# Designing a minibinder for an NAD(P)-dependent oxidoreductase

The target is an NAD(P)-dependent oxidoreductase from Gammaproteobacteria: MPVSGGTTGAENGTLSLMAGGKTETIDRLRPLLSHLGKVTRVGEVGAGQLTKLANQIIVAGTLSLLSEAFTLAQRGGADPVKVREALLGGFADSTLLQQQGERMVNQDFKARGAAKWQLKDTRSSVALAEQFGLTLPLTETVNQLLSQMIEAGDGDLDHCAIIRQIQCLNGMTI

The starting binder has 77 residues: GKEPLEIDLGVDTPVGAIAVEITDEDGDFDALEKKAAAVVALIKDMLRSAQGEEKRALFDNQEAVDAAVQKYIDENS

Predicted complex (target, then binder):
Amino acid sequence: MPVSGGTTGAENGTLSLMAGGKTETIDRLRPLLSHLGKVTRVGEVGAGQLTKLANQIIVAGTLSLLSEAFTLAQRGGADPVKVREALLGGFADSTLLQQQGERMVNQDFKARGAAKWQLKDTRSSVALAEQFGLTLPLTETVNQLLSQMIEAGDGDLDHCAIIRQIQCLNGMTI
Amino acid sequence: GKEPLEIDLGVDTPVGAIAVEITDEDGDFDALEKKAAAVVALIKDMLRSAQGEEKRALFDNQEAVDAAVQKYIDENS
């Protein structure tokens, strides 16, 4: 039986694999790697790891924005369950709104991807940005929020539980 | 002999994004393919396991991944 969530993706070959390396080498491995999901060549060796970090910046940033959006709407008297439903299918829609947004509004924080691992990725992204001489203001803020979340004891919860940190900052309880 | 063969993968999974390098220093594609098959198996095992988050931590350390890959190859040869 498939496990709820993304383990079904591995069984059905629906993961996203971001590959760095020579085109020929990747193409020869593609039949094997495709057992996990779609393989996209993103550049030379190292580019797969860079794309993973780019992915994690977007994931962590988006979950933080969803948390603020639901918190704002809830404080103003709107039902976050209905707010999420209204956003589906529009420009604000995303797989993250669909899956993790549902978990947020239903207070389902059981880990399917723990926040502590997302913090490791945002820390890596901040460190690499410093090495490259880049300033990533949103990523730096999200890294601080995740750090605060883990310090509060929520590191073993799903990364969507970042909404708990946002609501805590505003004197709200989930 | 030959130039080394190498790829790296970023994989977006439900238990967290991972990264892994797959290298054969001797440029032997059949050896590289065996290592890639081991990586595929390790990722599937992580995703099927009740301890998937603990197993995800393996991918934070490439030396540990390389050791697990070699163990898989040894057990399946």
């Amino acid at each position: 039986m498939p496990v709820s969530g993304g383990t079904t993706g591995a069984e059905n070959g629906t993961l996203s694999l971001m590959a760095g390396g020579k085109t020929e080498t990747i193409d020869r491995l593609r039949p094997l790697l495709s057992h996990l999901g779609k393989v996209t060549r993103v550049g030379e060796v190292g580019a797969g790891q860079l794309t993973k970090l780019a992915n994690q910046i977007i994931v962590a940033g988006t979950l933080s924005l969803l948390s603020e959006a639901f918190t704002l709407a809830q404080r103003g008297g709107a039902d976050p369950v209905k707010v999420r439903e209204a956003l589906l299918g529009g420009f604000a829609d995303s797989t993250l709104l669909q899956q993790q947004g549902e978990r947020m509004v239903n207070q389902d924080f059981k880990a399917r991807g723990a926040a502590k691992w997302q913090l490791k990725d945002t820390r890596s992204s901040v460190a690499l940005a410093e090495q490259f001489g880049l300033t990533l203001p949103l990523t730096e803020t999200v890294n601080q929020l995740l750090s605060q979340m883990i310090e509060a004891g929520d590191g073993d919860l799903d990364h969507c539980a970042i909404i708990r940190q946002i609501q805590c900052l505003n004197g709200m309880t989930i | 002999g030959k130039e080394p063969l190498e790829i790296d993968l970023g994989v977006d999974t439900p238990v967290g994004a991972i990264a892994v390098e797959i290298t054969d220093e001797d440029g032997d594609f059949d050896a590289l393919e065996k290592k890639a098959a081991a990586v595929v198996a390790l990722i599937k095992d992580m995703l099927r396991s009740a301890q998937g988050e603990e197993k995800r931590a393996l991918f934070d350390n490439q030396e540990a991944v390389d050791a697990a890959v070699q163990k898989y190859i040894d057990e399946n040869s």

The binder's first strand pairs with the target's Ser16–Gly20 strand. Its first helix covers target Leu29, Leu32, Leu33 and Leu36, and its second reaches target Trp117 and Lys120. All structures and outcomes here are computed, not measured, and may be mistaken.

Each candidate mutates the incumbent, the best binder so far.

## 1. Gly10Ser/Lys44Ser

Problem: Binder Gly10 pairs with target Met18's backbone, and binder Lys44 rests on target Leu36. What does Gly10Ser/Lys44Ser do to binding?

Solution: Nothing notable; predicted binding holds steady, and the incumbent stays. Ser10 keeps the pairing and adds contacts with target Met18, Gly48 and Lys52, while Ser44 only grazes target Leu36. Gain and loss may cancel.

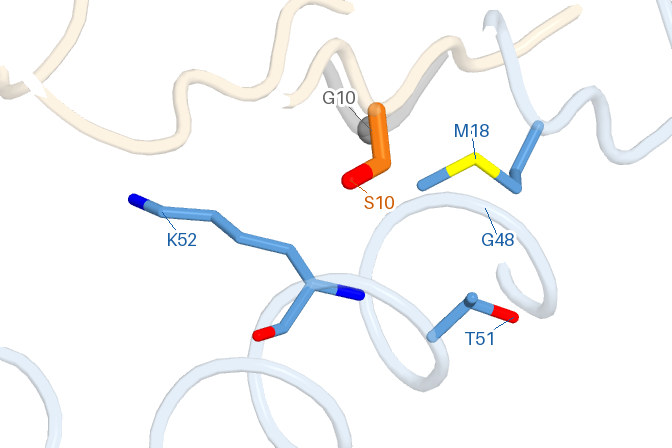
Gly10Ser beside target Met18, Gly48 and Lys52, with the old residue gray, the new orange and the target blue. The close-ups each come from a single predicted structure, whose polar contacts are dashed; the discussion ignores those that don't recur across predictions.

## 2. Ile18Leu

Problem: Binder Ile18, on the second strand, brushes target Lys52. Is Ile18Leu an upgrade?

Solution: No, more of a predicted sidegrade, so it is dropped. Leucine is equally distant from the target's lysine, and similar hydrophobic side chains probably serve alike here.

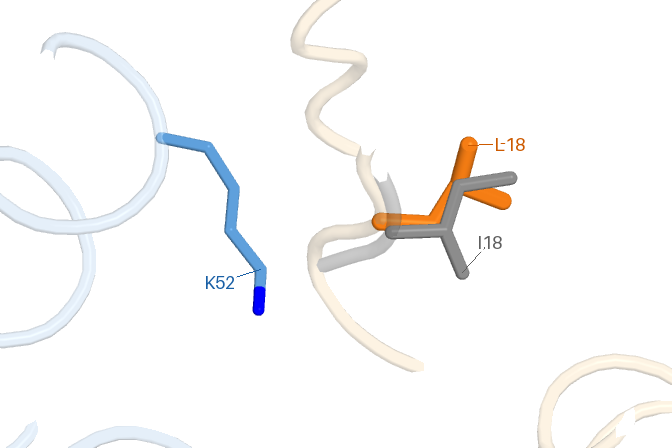
Ile18Leu beside target Lys52.

## 3. Asp45Glu/Ala50Gly

Problem: Binder Asp45, in the first helix, and Ala50, in the following loop, have no lasting target contact. Would Asp45Glu/Ala50Gly make a stronger or weaker binder?

Solution: Stronger, by prediction, and this candidate becomes the incumbent. Neither new residue engages the target, so contacts cannot explain the gain. Glutamate generally suits helices better and glycine eases turns, but neither mutation is tested alone.

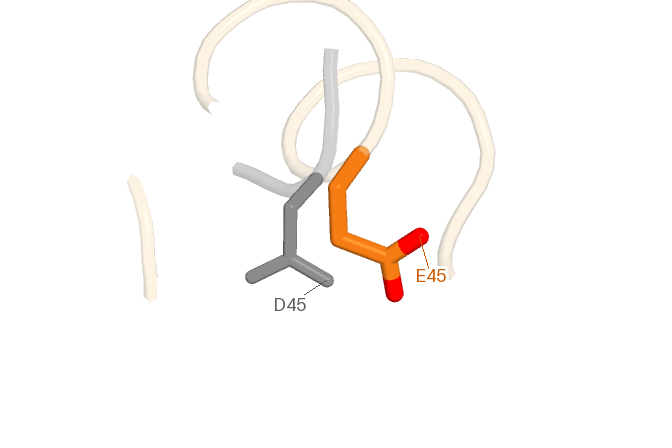
Asp45Glu, with no target residue near enough to draw.

## 4. Asp60Glu

Problem: Binder Asp60, in the second helix, touches target Trp117 and Lys120, forming a salt bridge and a backbone hydrogen bond with the lysine. Does Asp60Glu affect binding?

Solution: It seems to: modelled binding improves, and the mutation is carried forward. Glu60 keeps both bonds and the tryptophan contact, though it no longer packs against the lysine. Its extra methylene may place the charge more comfortably.

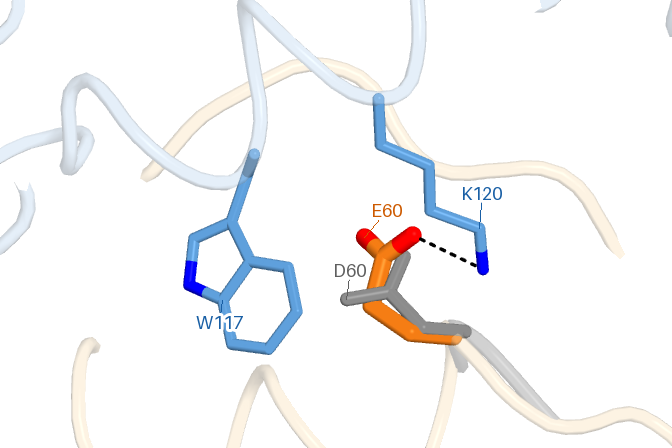
Asp60Glu beside target Trp117 and Lys120.

## 5. Leu32Val/Glu33Leu

Problem: In the binder's first helix, Leu32 skims target Thr25 and Leu29, while Glu33 lies against target Leu29. Which way does Leu32Val/Glu33Leu shift affinity?

Solution: Neither direction; predicted affinity is about unchanged, and the incumbent remains. Both new residues meet target Leu29, and binder Leu33 also reaches target Leu32. Elsewhere, binder Glu53 loses its hydrogen bond to target Trp117 but gains one to Gly113. Extra hydrophobic contact apparently buys little here.

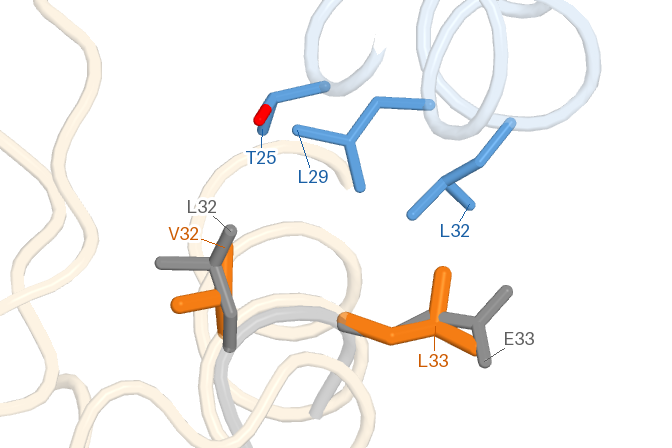
Leu32Val/Glu33Leu beside target Thr25, Leu29 and Leu32.

## 6. Glu6Gly/Asp8Glu

Problem: Binder Glu6 leans on target Val45, and binder Asp8 hydrogen-bonds to the backbone of target Gly20, Gly46, Gly48 and Gln49. How does Glu6Gly/Asp8Glu change binding?

Solution: It erodes predicted binding and is discarded. Gly6 hardly reaches the valine, while Glu8 keeps the strand pairing but loses the side-chain bond to target Gly20. Glycine may loosen the strand, or glutamate may be too long for this glycine-rich pocket.

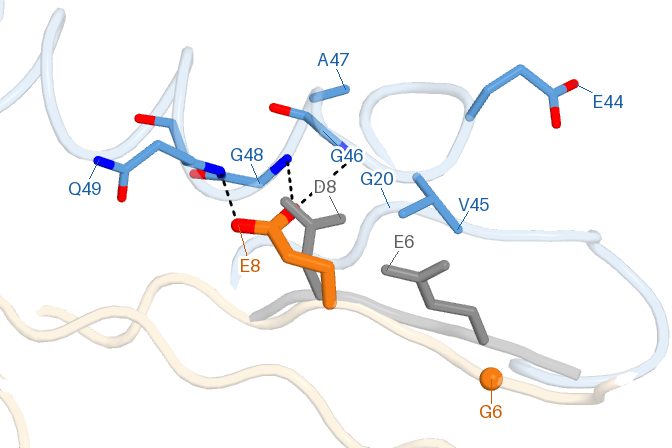
Glu6Gly/Asp8Glu beside target Gly20 and Glu44 through Gln49.

## 7. Ala19Arg

Problem: Binder Ala19, on the second strand, sits against target Gln49. What does Ala19Arg do to binding?

Solution: It sharply weakens predicted binding, so alanine stays. Arg19 keeps the contact and even adds a hydrogen bond to the glutamine. The likely cost is fitting a long, positive side chain into a small space near target Lys52.

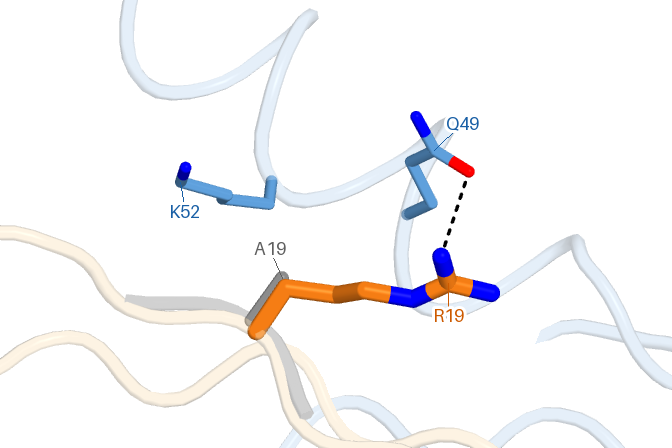
Ala19Arg beside target Gln49 and Lys52.

## 8. Leu32Tyr

Problem: Binder Leu32 lies just within reach of target Thr25 and Leu29. Is Leu32Tyr an upgrade?

Solution: No, a predicted downgrade, and it is set aside. Tyr32 presses on both residues and hydrogen-bonds to the threonine's backbone, but binder Glu33 loses target Leu29. Since valine was tolerated here, the ring's bulk may disturb how the helix sits.

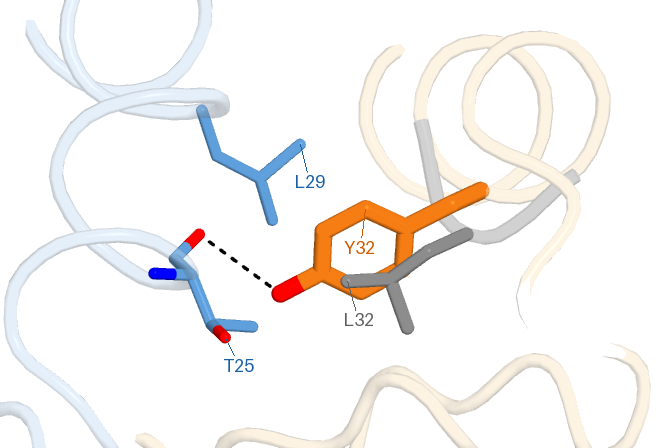
Leu32Tyr beside target Thr25 and Leu29.

## 9. Phe29Leu

Problem: Binder Phe29, in the first helix, covers target Arg28 and Leu29. Would Phe29Leu make a stronger or weaker binder?

Solution: Neither; it is predicted to be comparable, and the incumbent stands. The new leucine retains only the arginine contact, while binder Ala36 picks up target Leu29. The aromatic ring appears dispensable.

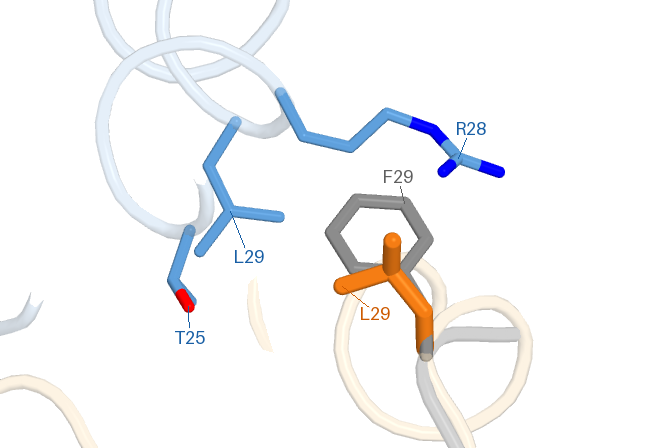
Phe29Leu beside target Thr25, Arg28 and Leu29.

## 10. Phe29Tyr/Glu33Asp

Problem: Binder Phe29 and Glu33 both contact target Leu29, and Phe29 also meets target Arg28. Does Phe29Tyr/Glu33Asp affect binding?

Solution: It doesn't appear to in the model, so neither mutation is kept. Tyr29 stays against target Arg28, which gains salt bridges from binder Asp33 and Asp30. Both mutated positions leave target Leu29, and the new charge pairs may merely offset lost packing.

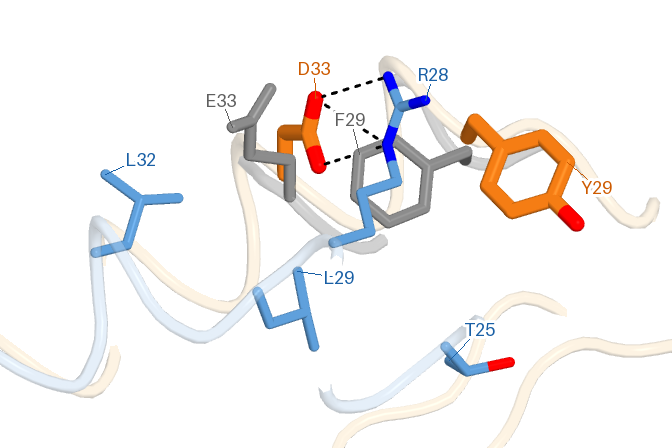
Phe29Tyr/Glu33Asp beside target Thr25, Arg28, Leu29 and Leu32.

## 11. Gly16Gln/Glu60Met

Problem: Binder Gly16, in a loop, grazes target Arg112. Binder Glu60 touches target Trp117 and salt-bridges Lys120. Which way does Gly16Gln/Glu60Met shift affinity?

Solution: Downward; predicted affinity drops steeply, and the incumbent stays. Gln16 pairs with target Ser16's backbone, and Met60 touches both target Trp117 and Lys120 but forms no salt bridge. The binder shifts, pulling its Glu6 and Ile7 off their contacts. Losing either the charge or the flexible glycine could be responsible.

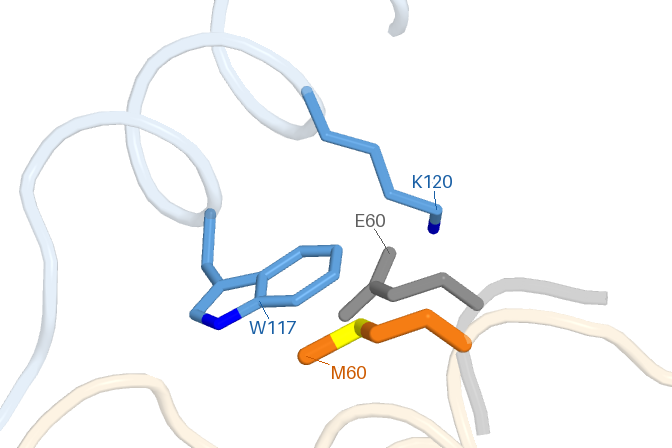
Glu60Met beside target Trp117 and Lys120.

## 12. Arg56Ile

Problem: Binder Arg56, in the second helix, lies against target Trp117. How does Arg56Ile change binding?

Solution: It severely erodes predicted binding and is rejected. Ile56 makes no stable target contact, and binder Glu53 loses its hydrogen bond to the tryptophan. Arginine's long, flat-tipped, positive side chain suits an aromatic ring, which short, branched isoleucine probably cannot reach.

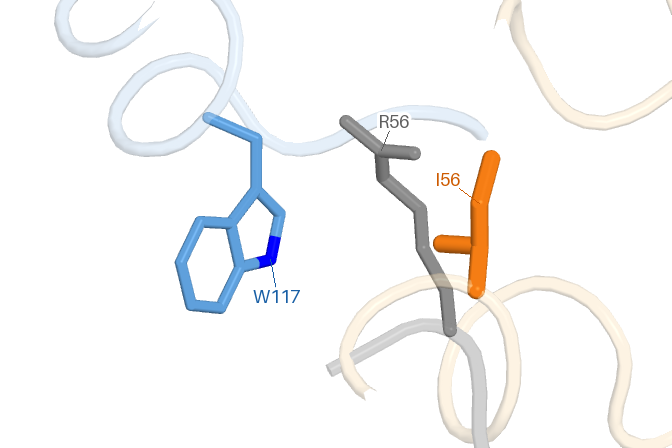
Arg56Ile beside target Trp117.

## 13. Lys44Arg/Glu53Gln

Problem: Binder Lys44 rests on target His35 and Leu36. Binder Glu53, in the second helix, hydrogen-bonds to target Trp117 and Ala114's backbone. What does Lys44Arg/Glu53Gln do to binding?

Solution: It weakens predicted binding, leaving the incumbent in place. Arg44 keeps only the leucine, and Gln53 touches target Ala111 and Ala114 without either hydrogen bond. Removing the negative charge may matter, but the two mutations' effects cannot be separated.

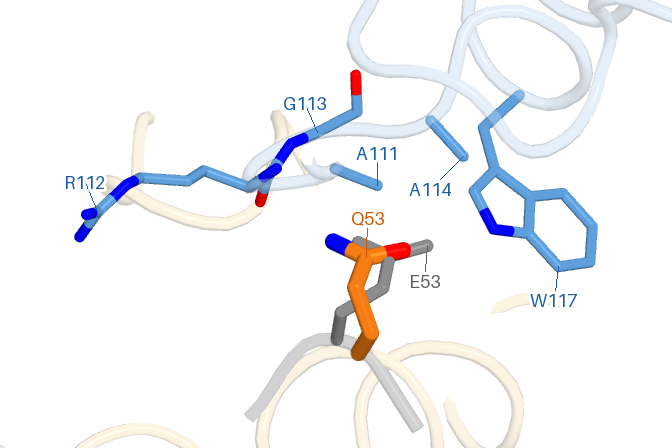
Glu53Gln beside target Ala111 through Ala114 and Trp117.

## 14. Glu53Asp

Problem: Binder Glu53 bridges target Ala114 and Trp117 with hydrogen bonds. Is Glu53Asp an upgrade?

Solution: No, a predicted sidegrade, and glutamate stays. The shorter Asp53 loses both bonds and just brushes target Lys116. Those bonds therefore seem dispensable; a negative charge near this basic stretch of the target may count for more.

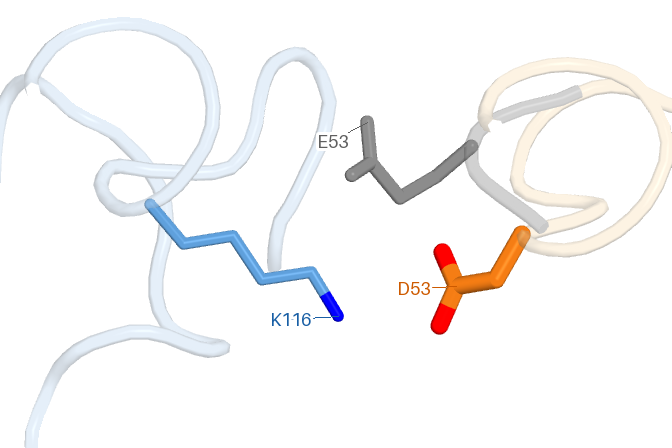
Glu53Asp beside target Lys116, with the old binder laid onto the new pose.

## 15. Val15Pro

Problem: Binder Val15, in the loop between the strands, contacts target Arg112. Would Val15Pro make a stronger or weaker binder?

Solution: Much weaker, by prediction, so valine stays. Pro15 trades the arginine contact for a backbone hydrogen bond to target Gln56. Binder Ala17 loses that glutamine, and binder Asp8 loses some contact with target Gly20 and Gly46. Rigid proline probably reshapes the loop and unsettles both strands.

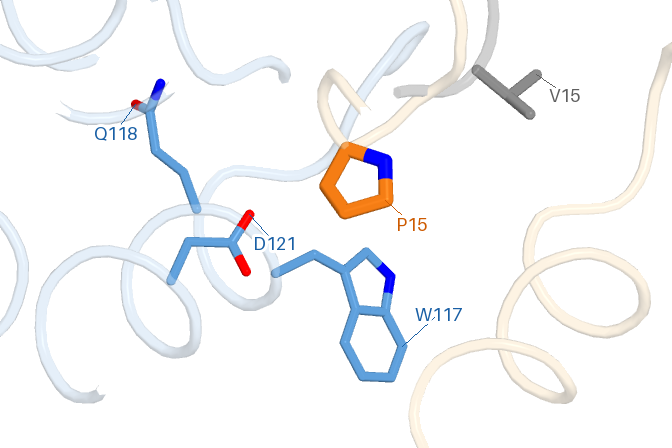
Val15Pro near target Trp117, Gln118 and Asp121, with the old binder laid onto the new pose.

## What this target wants

The best design carries Asp45Glu/Ala50Gly/Asp60Glu and is predicted to bind far better than the start: GKEPLEIDLGVDTPVGAIAVEITDEDGDFDALEKKAAAVVALIKEMLRSGQGEEKRALFENQEAVDAAVQKYIDENS

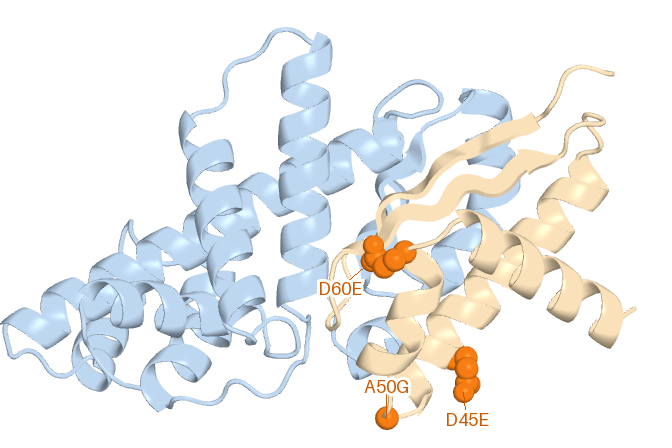
The final complex, with the target pale blue, the binder pale orange and the mutated side chains as orange spheres.

The predictions favor a binder strand paired with target Ser16, Met18 and Gly20, keeping binder Glu6 against target Val45 and short, acidic Asp8 in the glycine-rich pocket. Hydrophobic binder residues Ile7, Leu9, Val11, Ala37, Val40 and Ile43 cover the target's leucine patch, though none was varied.

Around target Trp117 and Lys120, they favor binder Arg56 against the ring, Glu60 for the salt bridge and probably an acid at 53. Away from the interface, binder Glu45 and Gly50 are favored as a pair. Binder positions 18, 29 and 33 tolerate the substitutions tried.

The predictions argue against arginine at binder position 19, tyrosine at 32, isoleucine at 56, proline at 15, and glutamine at 16 combined with methionine at 60. Added contacts alone are a poor guide, since several candidates gain a hydrogen bond yet lose predicted affinity.